Changing a minibinder against a bacterial acetyl esterase

The target is a bacterial acetyl esterase: MSRLTHILAGISCLLPALAASATQAQSASASEPYRPQACSEHVTPATADVARDPDLAPAVRELLVKLDKNESPFWELPQPKPQAILTALQNQTPVDMSGVATTERTLTVDGREAKLFIMKPDHPAANPGVILFLHGGVWIVGNFENHKRLLRDIVVESGQPAVFLQYTTLPEARYPVQMDQAYAALEWIGSHAGEIGGDPARIAVVGNSVGGDMTAALTLMAKDRKGPKIGYQVLLWPATDASVDTCSYEQFANDRFLSRSFMKYGWDLYAPTEAEKNNPYVSPLRASLDQLHGLPPALVITDQNDVLRDDGETYGMRLQDAGVPTVSTRYEGTIHDFGLLNAFADQPTTRAMIRQVADGIRAHIGG

The starting minibinder is: SGDGIPTDSEEMDAFFWAIKFFANNYTDDSDPEAFIEEARQKYLKEYGREKLANKVAADVRLLIKQYDKAAGR

Structure prediction before any mutation:
């Protein structure tokens, strides 16, 4: 009996120290900003001979060969040339806009007008929520016309009405204007979703490229402000960090549609100071685990041959480490914006991506 | 064939040629109709393909329309 008591006393003295040590390490790590990892080794650039790259799907090689013939990059030209070129590229492929009706309204935020495009499915889900869509284009280009087919496909396949925010682009305004407009659009949905046939308690936010960055940032803002509840986030080949130094940025810097130099240019115009770049509302990847904790369930889609691939994949892992239910899927043979580009609308990868997104939306906000 | 119906690949090549011509040469001071005709004539002189040169003119016209819309004109 006395030998057992001495053993228990010895165990009691050690347990508090081990528990305290583990708790302390976890708390410090969970509250610290994440430091994005630069590529630790030199990565061989993807071949400039895109016609012979086995990592590109045939339709993707065909487009990239045409782009290479005509020199790059159109996107670094002075406005409005990049916008005109993006619209012309998208309009080369006729699109199916059936199954939806679209209306417009204007939202005024801090004396600036931002347009909302409201897209309703002809055949809605039984109990629809609302999609908020935040578009790509490096904050420099992009509008409803450029994105309408991607949004239409998601609306038709999910049965959910959507609100598309046409935010103010660079150089007219920079951070935080775009995020203030996104938050005002979220609040508008929280108050008016019933008017567009949706439930304001069931919101999914979807964004591609820098719109994916804005989607991630908006979930943080909504948590911090106790704003309208976001039930699901869909990050389509997202940017997540203002640095341009990952291994995917090095590998795919050139000849893969979205260049490293254009991303650098866009980041520096959007958030010119290091303080802004460190803000999780600009670089959600830099958020602590405590900041990420309790964010909505996420779908992260990444593209094999994309400067932003590591941004999306690392952010998906950070969400999982914070306890956020997250699915991350890399689509092979693809480039940045493969699901947006109308030339790829009928590709098996685009159709599979649209179905995955729609299935996720139905599972999390209803349908 | 200079007299034949262009292939989809040839039309896409002409489209990217039109983008390059527009990107390098169009400015706020350009006369739109003179610029479109200049593009058509330069393509025709270089390639001799009248149907594709006419497509280039049409593509440049659409690019200018999008340029003016984006500039607020």
């Amino acid at each position: 009996m006395s030998r057992l008591t001495h053993i228990l006393a010895g165990i009691s003295c050690l347990l508090p120290a081990l528990a305290a040590s583990a708790t302390q390490a976890q708390s410090a790590s969970a509250s610290e900003p994440y430091r994005p990892q630069a590529c630790s080794e030199h990565v061989t650039p993807a071949t400039a001979d895109v016609a012979r790259d086995p990592d590109l799907a045939p339709a993707v090689r065909e487009l990239l060969v045409k782009l290479d013939k005509n020199e790059s990059p159109f996107w670094e030209l002075p406005q409005p040339k990049p916008q005109a070129i993006l619209t012309a590229l998208q309009n080369q492929t006729p699109v199916d806009m059936s199954g939806v009706a679209t209306t417009e309204r204007t939202l005024t935020v801090d004396g600036r007008e931002a347009k909302l495009f409201i897209m309703k499915p002809d055949h809605p889900a039984a109990n629809p929520g609302v999609i908020l869509f935040l578009h790509g284009g490096v904050w420099i280009v992009g509008n409803f016309e450029n994105h309408k087919r991607l949004l239409r496909d998601i609306v038709v396949e999910s049965g959910q009405p959507a609100v598309f925010l046409q935010y103010t682009t660079l150089p007219e305004a920079r951070y935080p204007v775009q995020m203030d407009q996104a938050y005002a659009a979220l609040e508008w949905i929280g108050s008016h979703a019933g008017e567009i046939g949706g439930d304001p308690a069931r919101i999914a936010v979807v964004g591609n490229s820098v719109g994916g960055d804005m989607t991630a940032a908006l979930t943080l803002m909504a948590k911090d402000r106790k704003g309208p509840k976001i039930g699901y986030q869909v990050l389509l080949w997202p940017a997540t960090d203002a640095s341009v130094d990952t291994c995917s940025y090095e590998q795919f810097a050139n000849d893969r549609f979205l260049s490293r130099s254009f991303m650098k240019y866009g980041w520096d115009l959007y958030a010119p100071t290091e303080a802004e770049k460190n803000n999780p509302y600009v670089s959600p990847l830099r958020a602590s685990l405590d900041q990420l904790h309790g964010l909505p369930p996420a779908l992260v889609i990444t593209d094999q041959n994309d400067v932003l691939r590591d941004d999306g994949e690392t952010y998906g892992m950070r969400l999982q480490d914070a306890g956020v239910p997250t699915v991350s899927t890399r689509y092979e043979g693809t480039i940045h914006d493969f699901g947006l580009l109308n030339a790829f609308a009928d590709q098996p990868t685009t159709r599979a991506m649209i179905r995955q997104v729609a299935d996720g939306i139905r599972a999390h906000i209803g349908g | 064939s200079g007299d034949g119906i262009p292939t989809d690949s040839e039309e896409m090549d002409a489209f990217f040629w039109a983008i390059k011509f527009f990107a390098n040469n169009y400015t706020d001071d350009s006369d739109p109709e003179a610029f479109i005709e200049e593009a058509r004539q330069k393509y025709l002189k270089e390639y001799g393909r009248e149907k594709l040169a006419n497509k280039v003119a049409a593509d440049v016209r659409l690019l200018i329309k999008q340029y003016d819309k984006a500039a607020g004109r």

Every structure and binding effect described here comes from computation, not measurement.

With F16->L and D29->E, the predicted complex seems more tightly bound. In the binder's first helix, F16 lies against the target's K66, L67 and N70. The smaller leucine keeps only K66, while nearby binder I19 picks up target L89. Position 29, in a loop, has no steady contact before or after. The aromatic ring looks dispensable, though neither change can take the credit alone. Both go into the parent sequence, the best design so far.

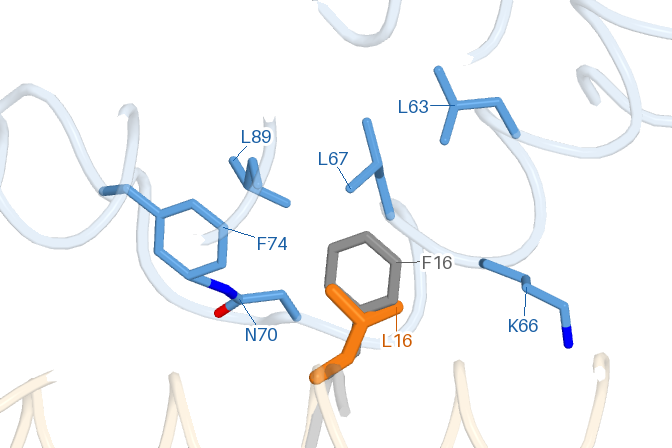
F16->L, with the old side chain in gray, the new one in orange and target residues, including K66, L67 and N70, in blue. Here and below, any dashes link polar atoms that lie close in one sampled model; a bond that most other predictions lack is treated as absent in the text.

The predicted binding call for L62->D is a gain. This position in the third helix goes from no steady contact to just grazing target A88 and N91. Elsewhere, the binder's S9 backbone and K55 gain hydrogen bonds to target K66 and Q92, L16 reaches N70, and I19 lets go of L89. A carboxylate may suit the polar N91 better than leucine does, but the benefit could be indirect. D62 joins the parent sequence.

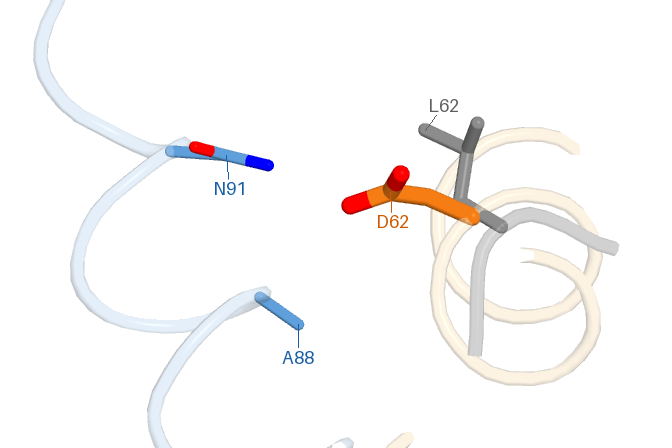
L62->D beside target A88 and N91.

Provided S9->A and A71->D are present, the binder's hold is expected to loosen sharply. S9, in the first helix, hydrogen-bonds to target K66 through both side chain and backbone, whereas alanine has no hydroxyl and only brushes that lysine. In the third helix, D71 sits closer against target P80 than alanine does. The lost hydrogen bonds are the likelier cause, although the pairing leaves that open. The parent sequence stays.

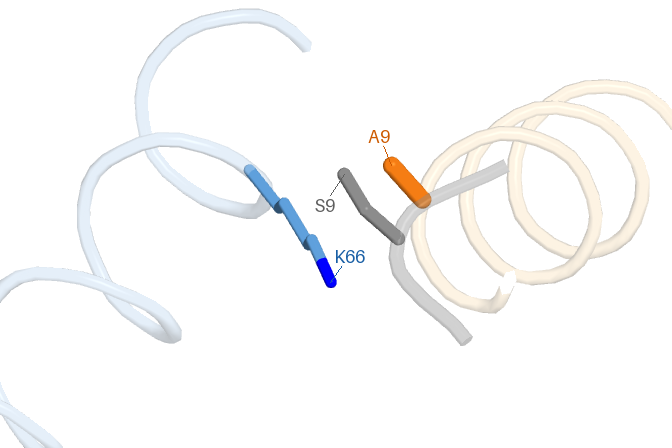
S9->A next to target K66.

With D13->F, the modelled complex seems far more loosely bound. D13, a turn along from S9, forms salt bridges with target K66 and K69. Phenylalanine cannot pair with a charge and finds no steady contact. Binder S9 also loses its hydrogen bonds to K66, and L16 loses target N70, which suggests that the aspartate steadies this whole stretch. D13 is retained.

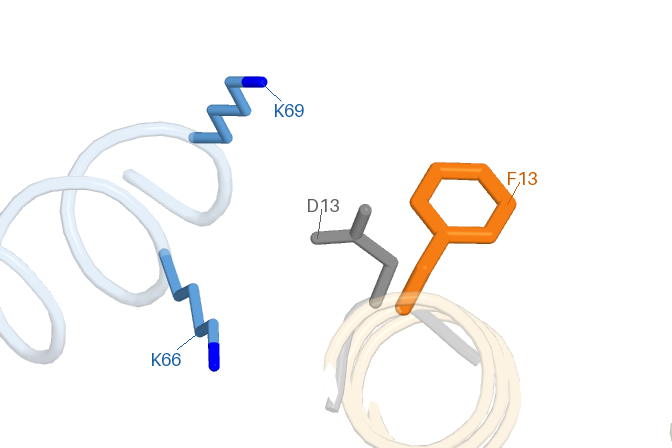
D13->F with target K66 and K69.

For I19->K with A71->E, the computed call is essentially no change. Like isoleucine, the first-helix lysine rests on target I85, and it adds a salt bridge to the target's E71. The binder's own new E71 leans on target P80, and D62 gains a hydrogen bond to N91. However, binder L16 and A70 lose touch with target N70 and Q83. Gains and losses may cancel, and neither change is kept.

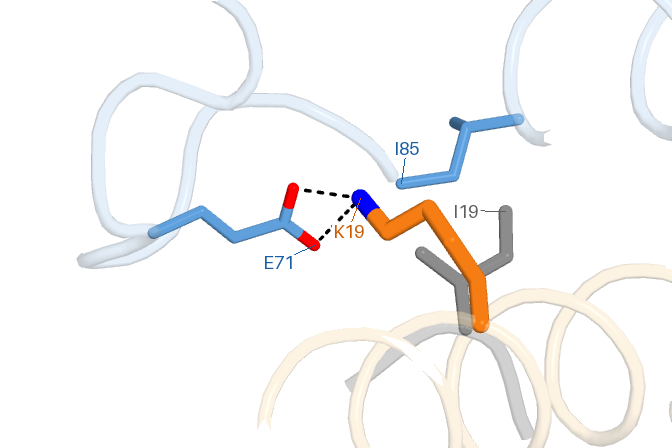
I19->K with target E71 and I85.

Given E11->K and I19->V, the binder's hold is predicted to tighten. Position 11, in the first helix, makes no steady contact with either charge. Valine preserves the hydrophobic contact with target I85 using one carbon fewer, and binder D62 gains a hydrogen bond to N91. These small shifts don't reveal which change matters. Both enter the parent sequence.

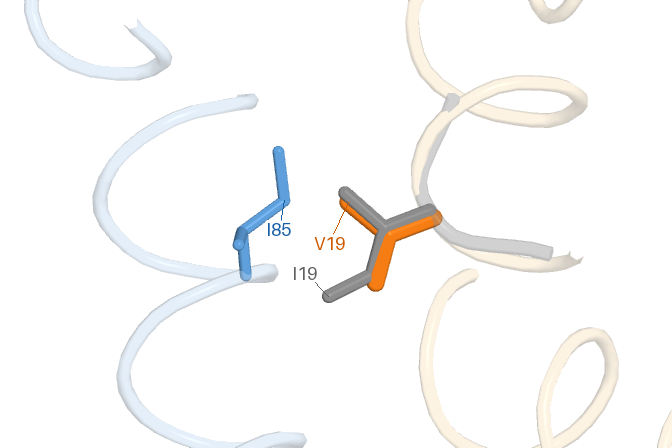
I19->V against target I85.

With D8->P, the predicted complex seems about as tightly bound. Neither residue makes steady contact with the target. Proline often disrupts helices, but this early in the first helix it is probably easy to accommodate. The parent sequence keeps D8.

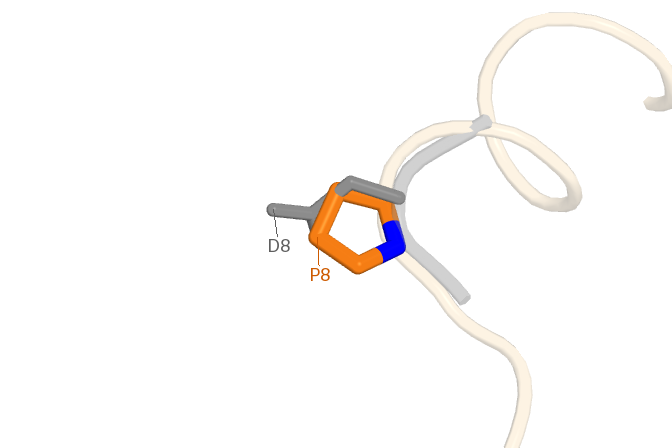
D8->P, with no target residue near enough to be drawn.

The modelled binding call for D62->E is no real change. The longer glutamate keeps the hydrogen bond to target N91 and rests against A88. It also comes near the like charge of target E145, while the binder's K69 gains a salt bridge to that same residue. Attraction and repulsion may balance, and D62 stays.

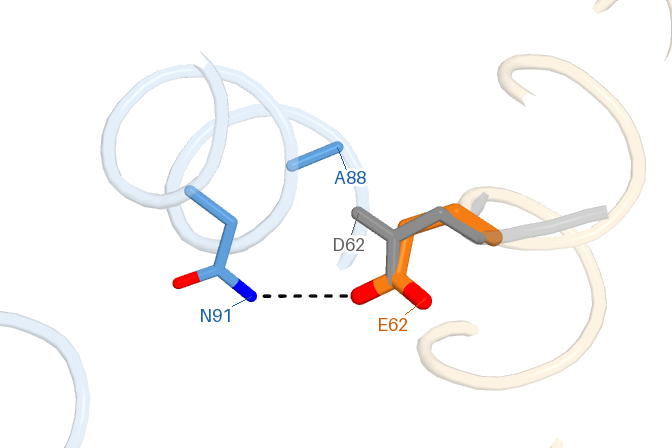
D62->E beside target A88 and N91.

Provided D13->S and A70->M are present, the hold is expected to loosen. Serine only skims target K66, giving up the salt bridge, and binder S9 loses its backbone hydrogen bond to that lysine. In the third helix, methionine meets the same target P80 and Q83 as alanine. The missing negative charge is the natural suspect, as with D13->F, though methionine may contribute. Neither is adopted.

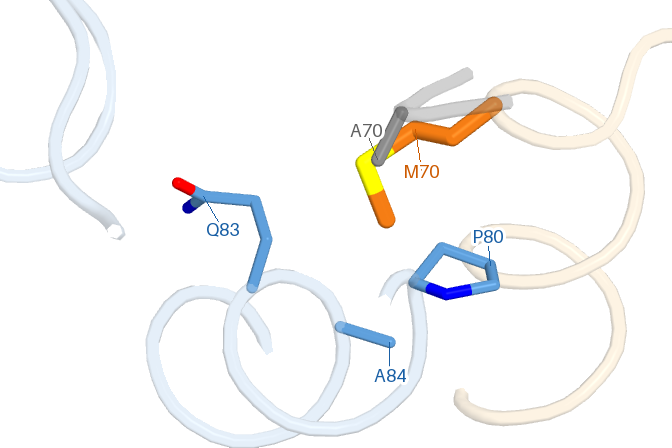
A70->M near target P80, Q83 and A84.

With V19->A and F22->A, the computed complex seems much more loosely bound. A19 still meets target I85. In contrast, the ring of F22, late in the first helix, covers target K81, A84 and I85, and alanine holds none of them. Some contacts form elsewhere, including binder M12 with target L89, but binder D59, D62 and Q66 lose their links to Q92, N91 and T87. Removing the ring probably leaves a gap that unsettles the third helix too. The parent sequence stands.

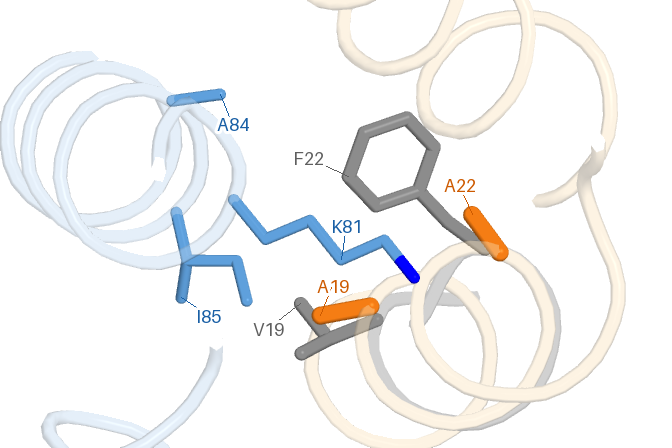
F22->A and V19->A facing target K81, A84 and I85.

The predicted call for F15->H with A71->M is a large loss. In the parent sequence, F15 of the first helix nestles against target A88, L89 and Q92, while binder A71 just grazes P80. The new design cannot be placed on the target with confidence, so its contacts are unknown. Histidine may be too polar for this largely hydrophobic patch, but methionine cannot be ruled out. Both are dropped.

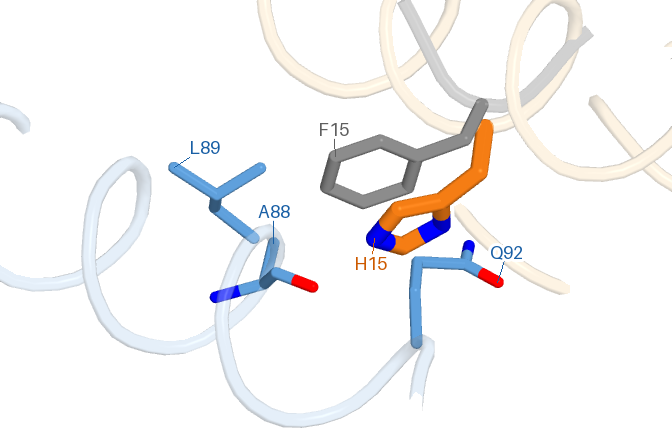
F15->H with target A88, L89 and Q92.

With F15->R alone, the hold is expected to loosen greatly. Arginine still lies along target A88 and Q92 and even hydrogen-bonds to the A88 backbone, but it loses L89. Binder L16 parts from target L67, while the S9 backbone and K55 lose their hydrogen bonds to K66 and Q92. Together with the histidine design, this suggests that polar groups cannot replace the hydrophobic cover of F15, which stays.

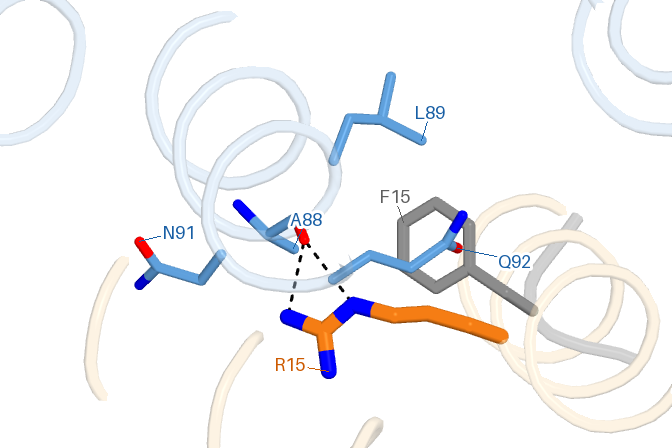
F15->R among target A88, L89, N91 and Q92.

With V19->A and K45->R, the modelled complex seems about as tightly bound. Alanine now has only a faint contact with target I85, while binder M12 and A71 settle against L89 and P80. Position 45, in the second helix, has no steady contact either way. Since A19 is tolerated here, F22->A probably drove the earlier loss. The parent sequence is unchanged.

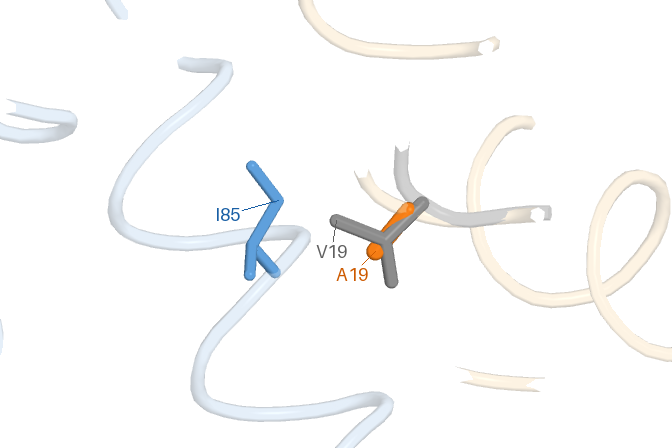
V19->A opposite target I85.

The computed binding call for A23->L with K55->R is a heavy loss. At the end of the first helix, leucine keeps alanine's contact with target L77 and backbone hydrogen bond to K81, and now also presses on K81 and I85. Binder A71 gains P80, but F22 loses I85. In the third helix, arginine bonds to target Q92 just as lysine does. Leucine may crowd out the neighboring ring, though the two changes are not separated. Neither is kept.

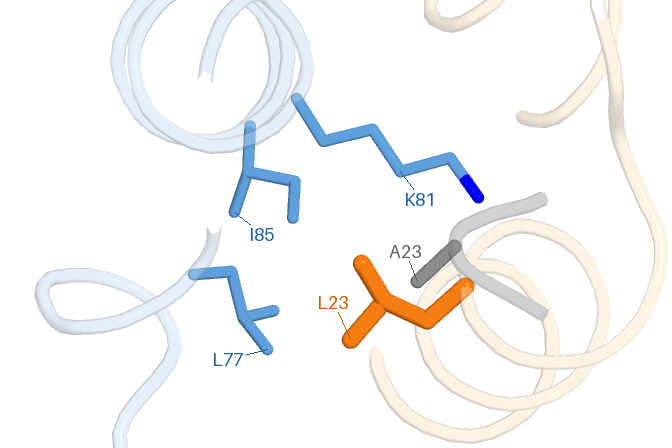
A23->L near target L77, K81 and I85.

Provided D13->Q and F22->Q are present, the hold is predicted to loosen drastically. Neutral amides replace both the charge that pairs with target K66 and the ring that covers K81, A84 and I85. No reliable bound arrangement emerges, so there are no new contacts to inspect. Earlier losses involving each position suggest that either change could hurt, and both are discarded.

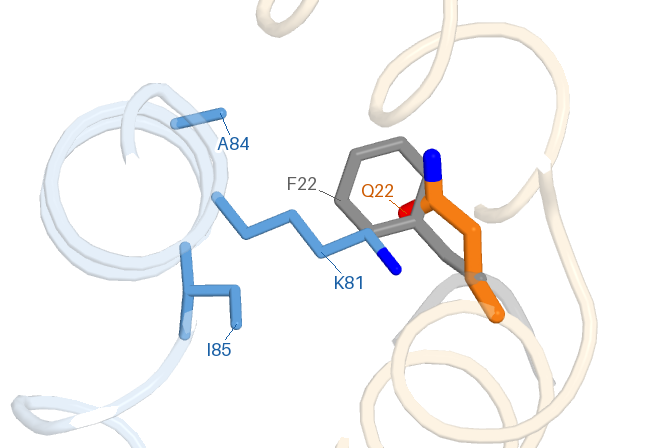
F22->Q with target K81, A84 and I85.

The best design carries E11->K, F16->L, I19->V, D29->E and L62->D. It is predicted to bind far better than the start, with a confidently modelled interface: SGDGIPTDSEKMDAFLWAVKFFANNYTDESDPEAFIEEARQKYLKEYGREKLANKVAADVRDLIKQYDKAAGR

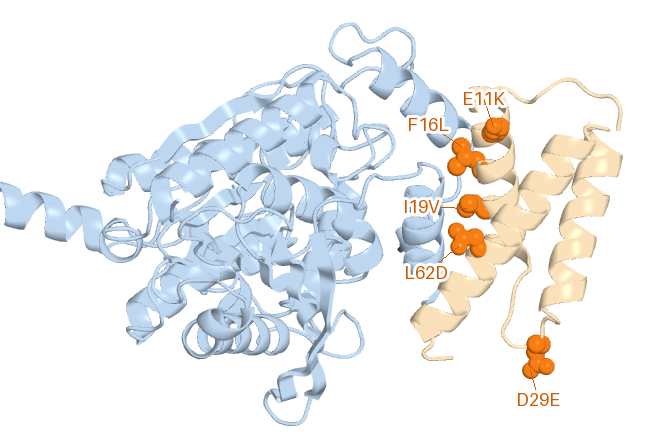
The whole final complex, with the target in pale blue, the binder in pale orange and side chains that differ from the start as orange spheres.

For this target, the predictions favor a binder whose first helix combines polar anchoring with hydrophobic cover. Binder D13 supplies a negative charge for target K66, supported by hydrogen bonds from S9. F15 covers target A88, L89 and Q92, and F22 covers K81, A84 and I85, so both appear to need large nonpolar side chains. Leucine suffices at binder position 16, and position 19 is forgiving, with valine in the best design.

On the binder's third helix, the predictions favor an acidic residue at 62 facing target N91, alongside K55 and D59 bonding to Q92. Binder L63, Q66, Y67 and A70 line the target from P80 to A88, though their individual importance is not established. Avoid removing the charge at binder position 13 or making 15 or 22 polar. On evidence from paired changes only, also avoid shrinking F22, losing the S9 hydroxyl or adding bulk at A23.